Engineer: The target is an HTH domain-containing protein from Bacillales: MNTRQKDILNLLLSEPDDYLVVQDFADRVKCSEKTIRNDLKTIEDYLNQHSHAQLIRKPGLGVYLNIEDHERARLSRQLYTEHHAAKR

The starting nanobody, numbered sequentially like the target: QVQLVESGGGVVQPGRSLRLSCAASGSVSSINIMGWYRQAPGKQRELVASINLRRGSTNYADSVKGRFTISRDNSKNTMYLQMNSLKPEDTAVYYCYALTPEKNSGGYRDIYDYWGQGTQVTVSS

Modelled complex:
């Protein structure tokens, strides 16, 4: 995953009980709705490979990350470590 | 459990306004999203407007954008739909909707949908 995709996943992980609309992601990462929809597909593949978490989409309502608390904490720590290492 | 009760529907002339209200009761602290759906005769139920109760983010169907405004009172137990510049094609039954993610025994969430009984809005000459 690229830096933008990691930032989107971090937003989802920070709000596990919250539906986010595409505009919430667009405000965070400053890219088009189409780009965000493609990034969410890549993020979903990553989640399927590394967790039991589910990315739930409801048209017009938003995107929701259904993740168990232990998995959320683990992935959040991994992304924090990777993000800071890349900024070095 | 969440119960939703709509009010404010009626018969109005084109170009007029109505304000719908939805009172939520029960386990209201678990509600993440509230919104309005509508169903015209012979058509599928469609999303009109939604509001995320934690972030305040709103979403509107293109057909109502700029004319309808969804809002919530300070208690967050009552949601409103201000419907301005009403058109005959807005004629439908309007349903209040709530969505709740509730934690299950596995540490994941079950997603529950709650619906009001509906209120009729008729826009006619």
């Amino acid at each position: 995953m690229n830096t933008r995709q990691k930032d989107i996943l971090n937003l989802l992980l920070s709000e596990p009980d919250d539906y986010l609309v595409v505009q919430d992601f667009a405000d965070r990462v400053k890219c088009s709705e189409k780009t965000i929809r493609n990034d969410l597909k890549t993020i979903e593949d990553y989640l399927n490979q590394h967790s039991h978490a589910q990315l739930i989409r409801k048209p017009g309502l938003g995107v929701y990350l259904n993740i168990e608390d232990h998995e959320r904490a683990r992935l959040s720590r991994q992304l924090y470590t990777e993000h800071h290492a890349a900024k070095r | 459990q969440v119960q939703l009760v709509e009010s404010g529907g009626g018969v109005v002339q084109p170009g007029r306004s109505l304000r719908l209200s939805c009172a939520a009761s029960g386990s209201v602290s678990s509600i993440n999203i509230m919104g309005w759906y509508r169903q015209a005769p012979g058509k599928q139920r469609e999303l009109v407007a939604s509001i995320n109760l934690r972030r305040g983010s709103t979403n509107y169907a293109d057909s109502v954008k700029g004319r309808f405004t969804i809002s919530r009172d300070n208690s967050k137990n009552t949601m409103y739909l201000q419907m301005n510049s009403l058109k005959p094609e807005d004629t439908a039954v309007y349903y209040c909707y709530a969505l709740t993610p509730e934690k299950n025994s596995g540490g994941y969430r079950d997603i529950y949908d709650y619906w009001g009984q509906g209120t009729q809005v008729t826009v006619s000459s």

Analyst: All structures and outcomes here come from comparing computed models, not from measurement.

Engineer: Take the nanobody mutations S to N at position 50 and R to L at position 54, in CDR2. S50 hydrogen-bonds to the target's G60 backbone, and R54 forms a salt bridge with its E15.

Analyst: This variant is predicted to bind far more weakly, with no reliable pose. Losing a positive charge beside an acidic loop may contribute.

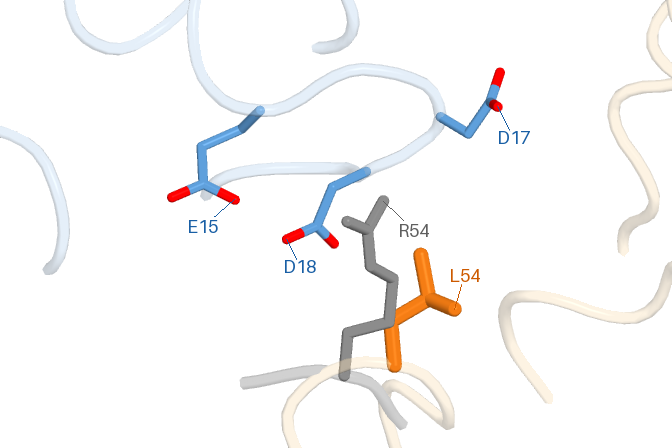
R to L at position 54 near target E15, D17 and D18, with old side chains gray, new ones orange and target residues blue. These views use one predicted model apiece and draw its polar contacts as dashes; a bond that most other predictions lack is treated as absent in the text.

Engineer: What about N to R at position 52 and R to K at position 109, in CDR3? N52 hydrogen-bonds to target D18 and Y19; R109 pairs with D17 and D69.

Analyst: Predicted binding is about unchanged, so the start remains the incumbent. R52 reaches target D24 while K109 loses D69, so gain and loss may cancel.

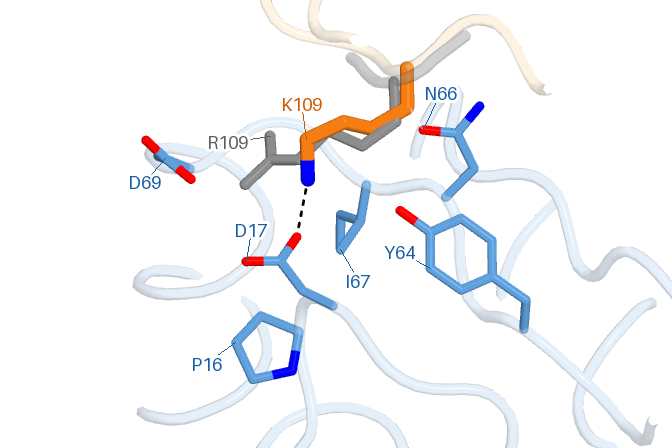
R to K at position 109 near target D17, Y64 and D69.

Engineer: And N to L at position 52 with Y to G at position 108? Y108 lies against target H52 and N66 through E68.

Analyst: Weaker binding is predicted, without a dependable pose. Leucine's side chain cannot make asparagine's hydrogen bonds, but neither mutation is isolated.

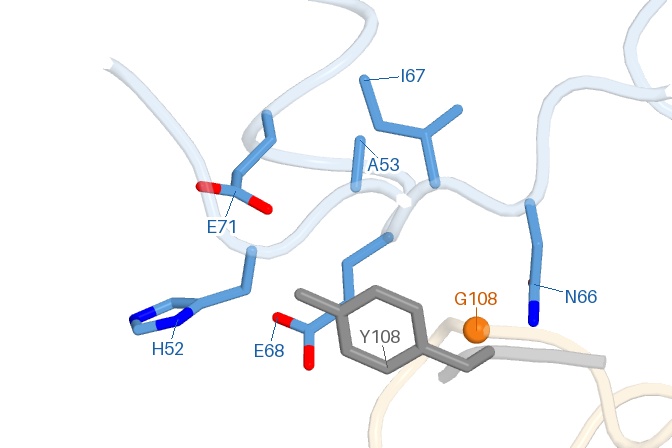
Y to G at position 108 near target N66, I67 and E68.

Engineer: Consider G to N at position 106, which grazes target E68, and R to Y at position 109, which holds D17 and D69.

Analyst: The pair is predicted to bind more weakly. The model settles on no pose, leaving the cause open.

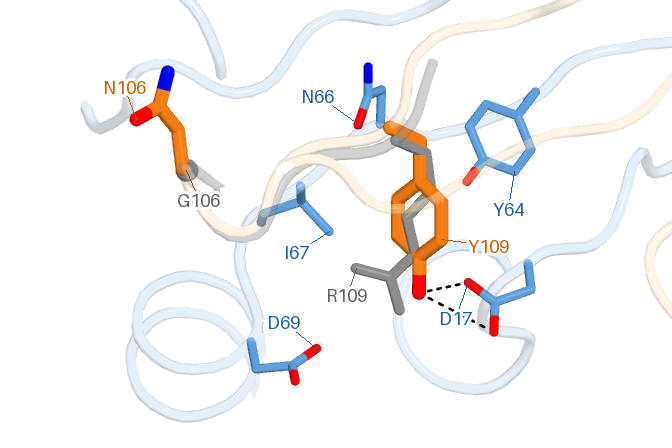
Mutations at positions 106 (G to N) and 109 (R to Y) near target D17 and D69.

Engineer: Next are N to Y at position 32, I to R at position 33 and R to K at position 55. In CDR1, N32 hydrogen-bonds to target D17 through Y19, and I33 contacts Y19 and L61. R55 pairs with E15 and D18.

Analyst: They are predicted to bind much more weakly, and placement is uncertain. Arginine plausibly suits I33's hydrophobic surroundings poorly.

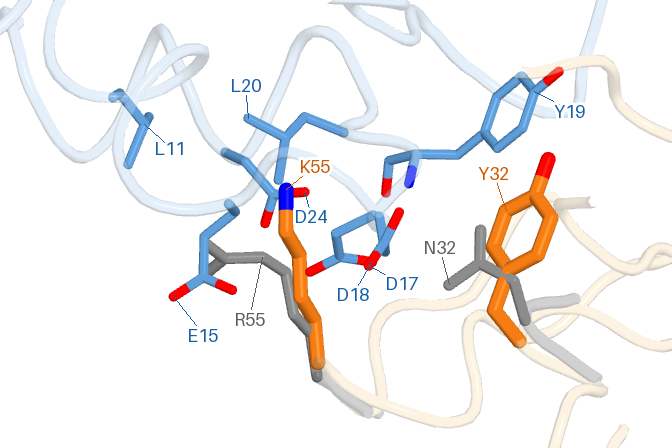
R to K at position 55 and N to Y at position 32, overlaid on the earlier pose near target E15 and D18.

Engineer: Suppose R to Y at position 55, Y to G at position 108 and R to Q at position 109? Both arginines pair with target acids, and Y108 hydrogen-bonds to E71.

Analyst: Predicted binding is far weaker, with no trustworthy pose. Removing two positive charges from an acidic interface is one possible cause.

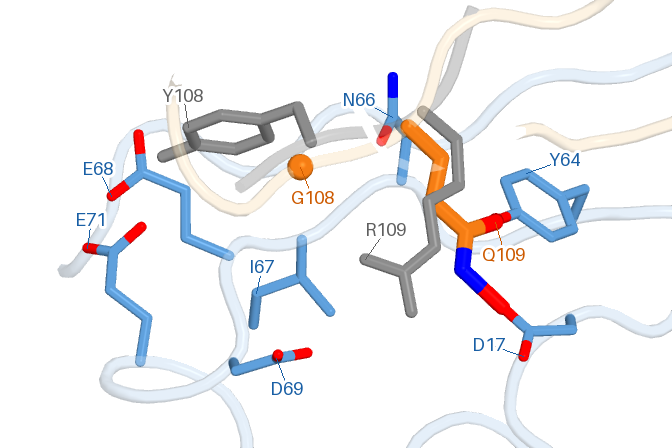
R to Q at position 109 and Y to G at position 108 near target D17 and E68.

Engineer: How about N to Q at position 32, S to Y at position 50 and R to I at position 109? The old residues touch target D18, G60 and D69, respectively.

Analyst: Much weaker binding is expected, and no clear pose emerges. Tyrosine may crowd the target's G60 loop.

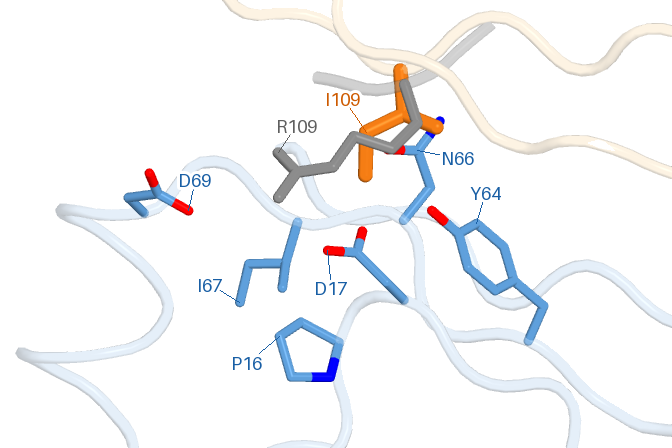
R to I at position 109, overlaid on the earlier pose near target D17 and D69.

Engineer: Then S to F at position 50 and N to R at position 59? Both originals hydrogen-bond to the target's G60 backbone.

Analyst: This is predicted to bind more weakly, again without a firm pose. Each larger residue at 50 accompanies a loss, suggesting limited room, though none is tested alone.

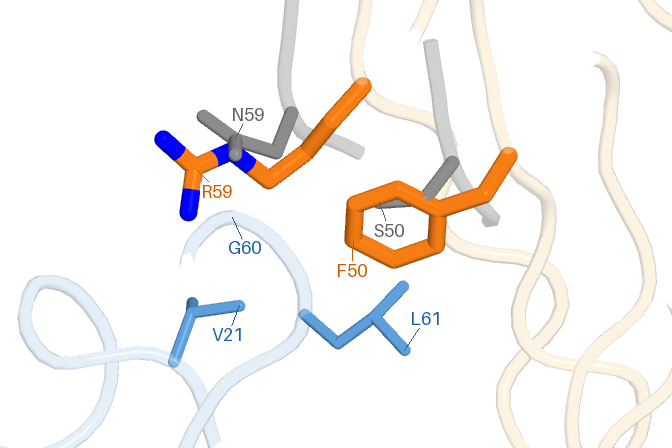
S to F at position 50 and N to R at position 59 near target G60 and L61.

Engineer: Take P to L at position 101 and R to H at position 109. Both originals rest against target Y64.

Analyst: The variant is predicted to bind more tightly and becomes the incumbent. L101 spreads across target D17, Y19 and Y64, while H109 hydrogen-bonds to D17 and Y64. Broader packing around the tyrosines probably outweighs the lost salt bridges.

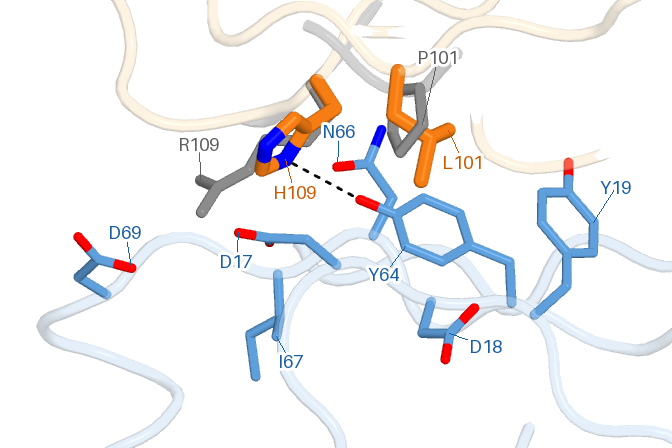
R to H at position 109 and P to L at position 101 near target D17, Y19 and Y64.

Engineer: On that background, N to R at position 52, Y to G at position 108 and I to P at position 111? N52 bonds to target D18 and Y19, Y108 covers N66 through E68, and I111 touches I56 and Y64.

Analyst: Far tighter binding is predicted, making this the incumbent. R52 keeps the Y19 backbone bond and adds target V21 and a salt bridge to D24. G108 makes little contact, and P111 retains I56. Arginine's reach and a reshaped CDR3 may both help, but the credit cannot be divided.

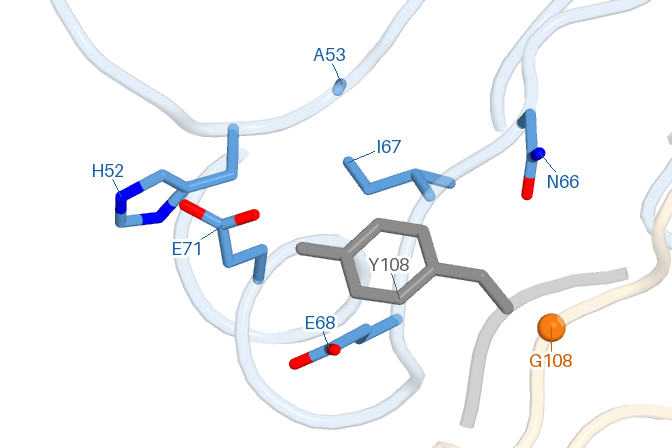
Y to G at position 108 near target N66, I67 and E68.

Engineer: What if we apply R to N at position 52, L to P at position 101 and H to R at position 109? R52 holds target D24, while L101 and H109 contact D17 and Y64.

Analyst: These reversions are predicted to bind far more weakly. The D24 bridge disappears and P101 only brushes the target. G108 and P111 apparently cannot sustain the gain alone.

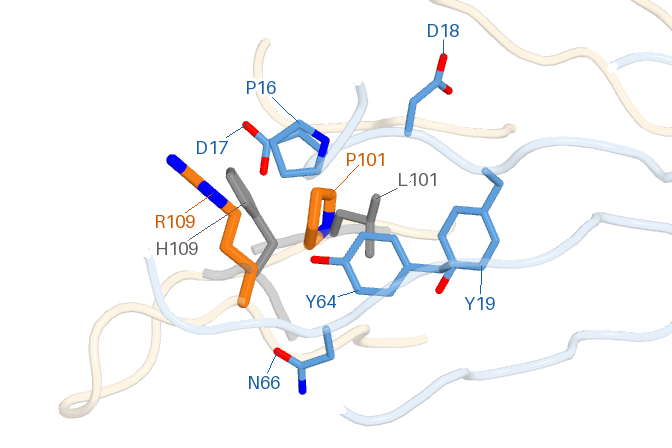
H to R at position 109 and L to P at position 101 near target D17 and Y64.

Engineer: And G to R at position 108 with P to I at position 111? G108 skims target I67 through D69; P111 sits on I56.

Analyst: Modelled binding is weaker. R108 pairs with target E68 and I111 regains Y64, but the nanobody's R54 loses D17. Added contacts in one place may disturb another.

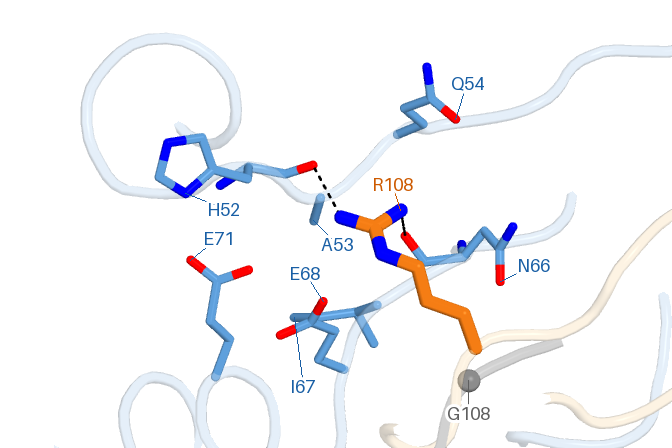
G to R at position 108 near target N66, I67 and E68.

Engineer: Consider G to N at position 106 with G to R at position 108. G106 shares a backbone hydrogen bond with target D69; G108 makes scant contact.

Analyst: The prediction hardly moves, and the incumbent stays. Both new side chains engage target E68, perhaps offsetting the lost D69 bond.

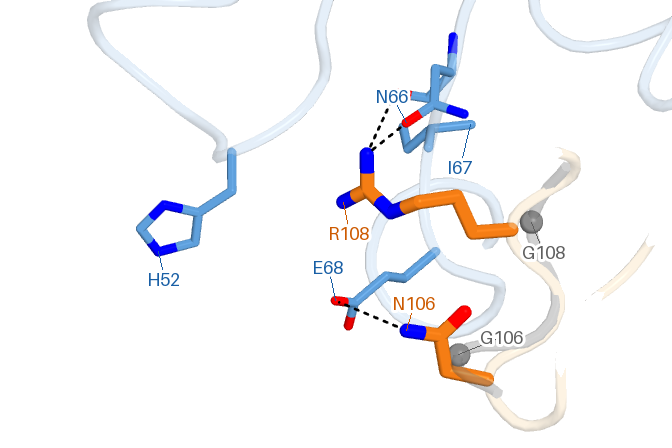
G to R at position 108 and G to N at position 106 near target E68.

Engineer: Next, R to I at position 54, R to G at position 55 and D to E at position 110? The arginines pair with target E15, D17 and D18; D110 hydrogen-bonds to N66.

Analyst: The variant is predicted to bind much more weakly. Both positions lose their salt bridges, and E110 only grazes N66. The missing positive charges are the likeliest cause.

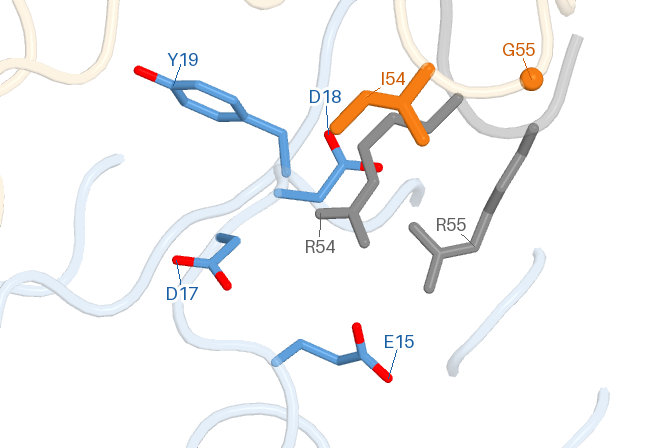
R to I at position 54 and R to G at position 55 near target E15, D17 and D18.

Engineer: How about N to K at position 32, G to V at position 108 and H to Y at position 109? N32 bonds to target D17 and D18, G108 skims I67, and H109 bonds to the P16 and N66 backbones.

Analyst: Similar binding is predicted, so the incumbent holds. K32 keeps target D17, V108 leans on I67 and E68, and Y109 keeps the N66 backbone bond. Those backbone bonds may survive varied side chains.

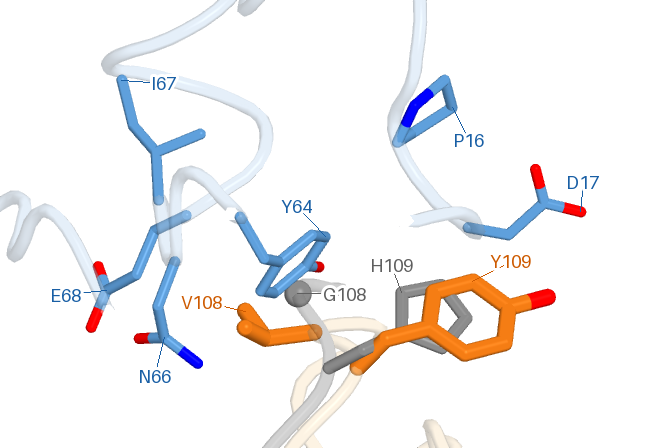
H to Y at position 109 and G to V at position 108 near target D17, N66 and I67.

Engineer: Take S to T at position 57, which has no stable target contact, and G to N at position 106, which bonds to target D69.

Analyst: Together they are predicted to bind more weakly. T57 stays uninvolved, while N106 exchanges the D69 bond for contact with E68, possibly a poor trade.

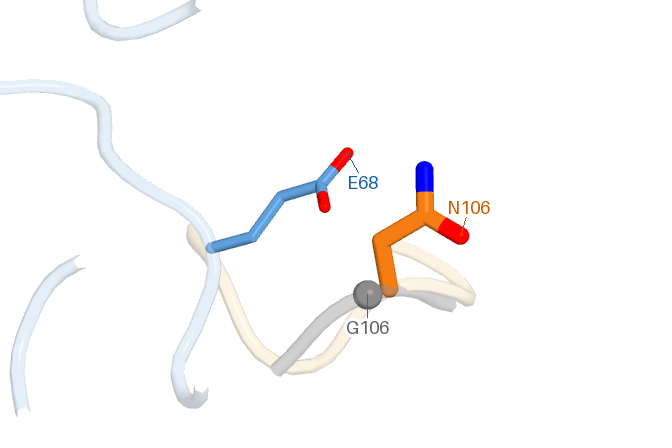
G to N at position 106 near target E68.

Engineer: And G to N at position 106 with P to I at position 111, where the originals touch target D69 and I56?

Analyst: Predicted binding weakens, although the D69 bond survives. As in the earlier reversion to I111, the nanobody's R54 loses target D17, hinting that proline helps position the binder.

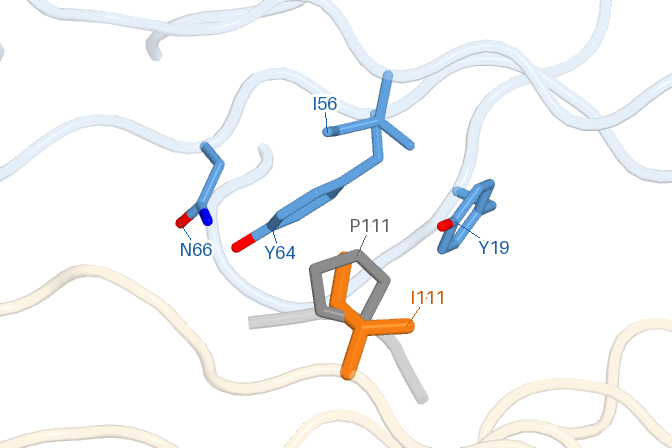
P to I at position 111 near target I56 and Y64.

Engineer: What about N to L at position 104, which brushes target N66, with G to N at position 106, bonded to D69?

Analyst: This too is predicted to bind more weakly. L104 finds no lasting contact, and N106 keeps D69 while adding E68. Glycine's backbone freedom may matter more than that bond, though N106 is tolerated alongside R108.

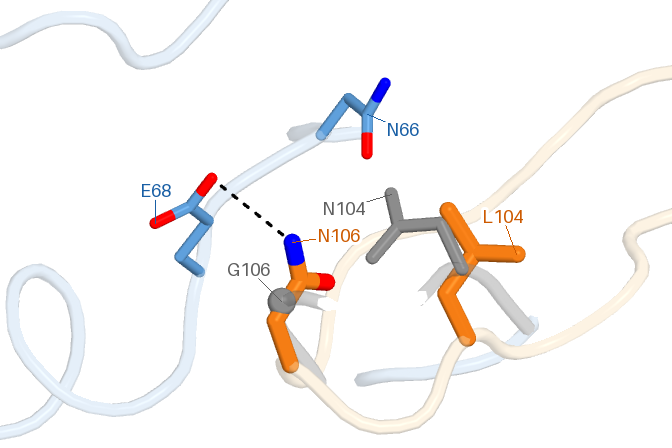
G to N at position 106 and N to L at position 104 near target N66 and E68.

Engineer: Consider L to I at position 53 and G to R at position 108. Neither original makes appreciable target contact.

Analyst: Binding is predicted to stay level. I53 remains uninvolved, and R108 covers target N66 through E68 without evident benefit. That points toward I111 in the earlier loss with R108.

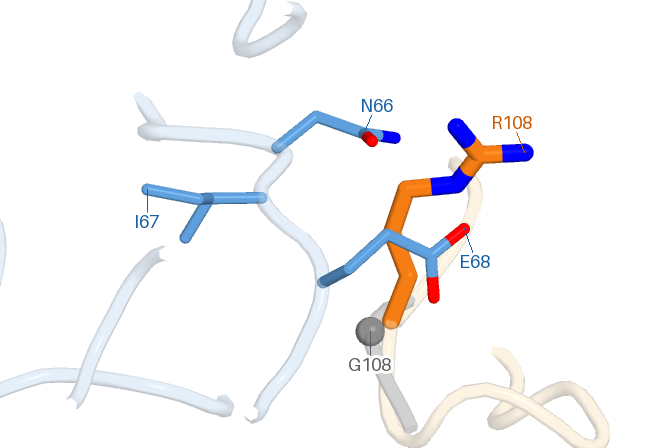
G to R at position 108 near target N66, I67 and E68.

Engineer: Which design is best overall?

Analyst: The incumbent, carrying R52, L101, G108, H109 and P111. It is predicted to bind far more tightly than the start, with moderate confidence in its interface: QVQLVESGGGVVQPGRSLRLSCAASGSVSSINIMGWYRQAPGKQRELVASIRLRRGSTNYADSVKGRFTISRDNSKNTMYLQMNSLKPEDTAVYYCYALTLEKNSGGGHDPYDYWGQGTQVTVSS

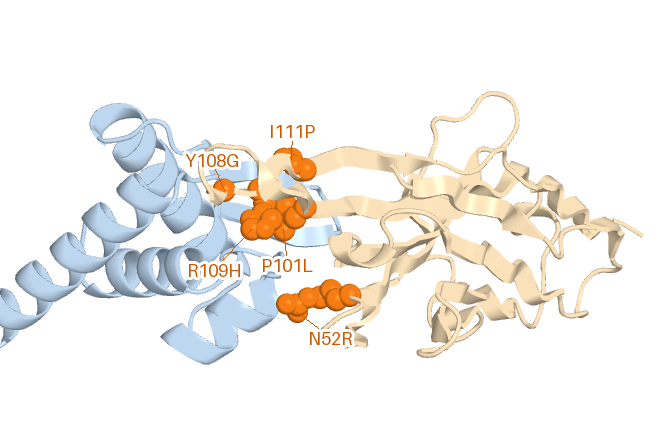
The final complex, with target pale blue, nanobody pale orange and mutated side chains as orange spheres.

Engineer: What does this target want from a binder?

Analyst: The predictions favor arginines at nanobody positions 52, 54 and 55, facing the target's acidic E15, D17, D18 and D24. They favor hydrophobic packing from I33, L47, Y97, L99 and L101 over target Y19, L61 and Y64. Proline at 111 against I56 and glycine at 106 appear to suit CDR3, while the nanobody's D113 pairs with target K58 throughout the improvements.

Position 108 tolerates glycine, valine or arginine, and 109 accepts histidine or tyrosine on the improved background. The predictions discourage removing the CDR2 arginines, adding bulk at 50, or assuming that extra contacts mean tighter binding. Because the mutations come in groups, each positional preference remains an inference.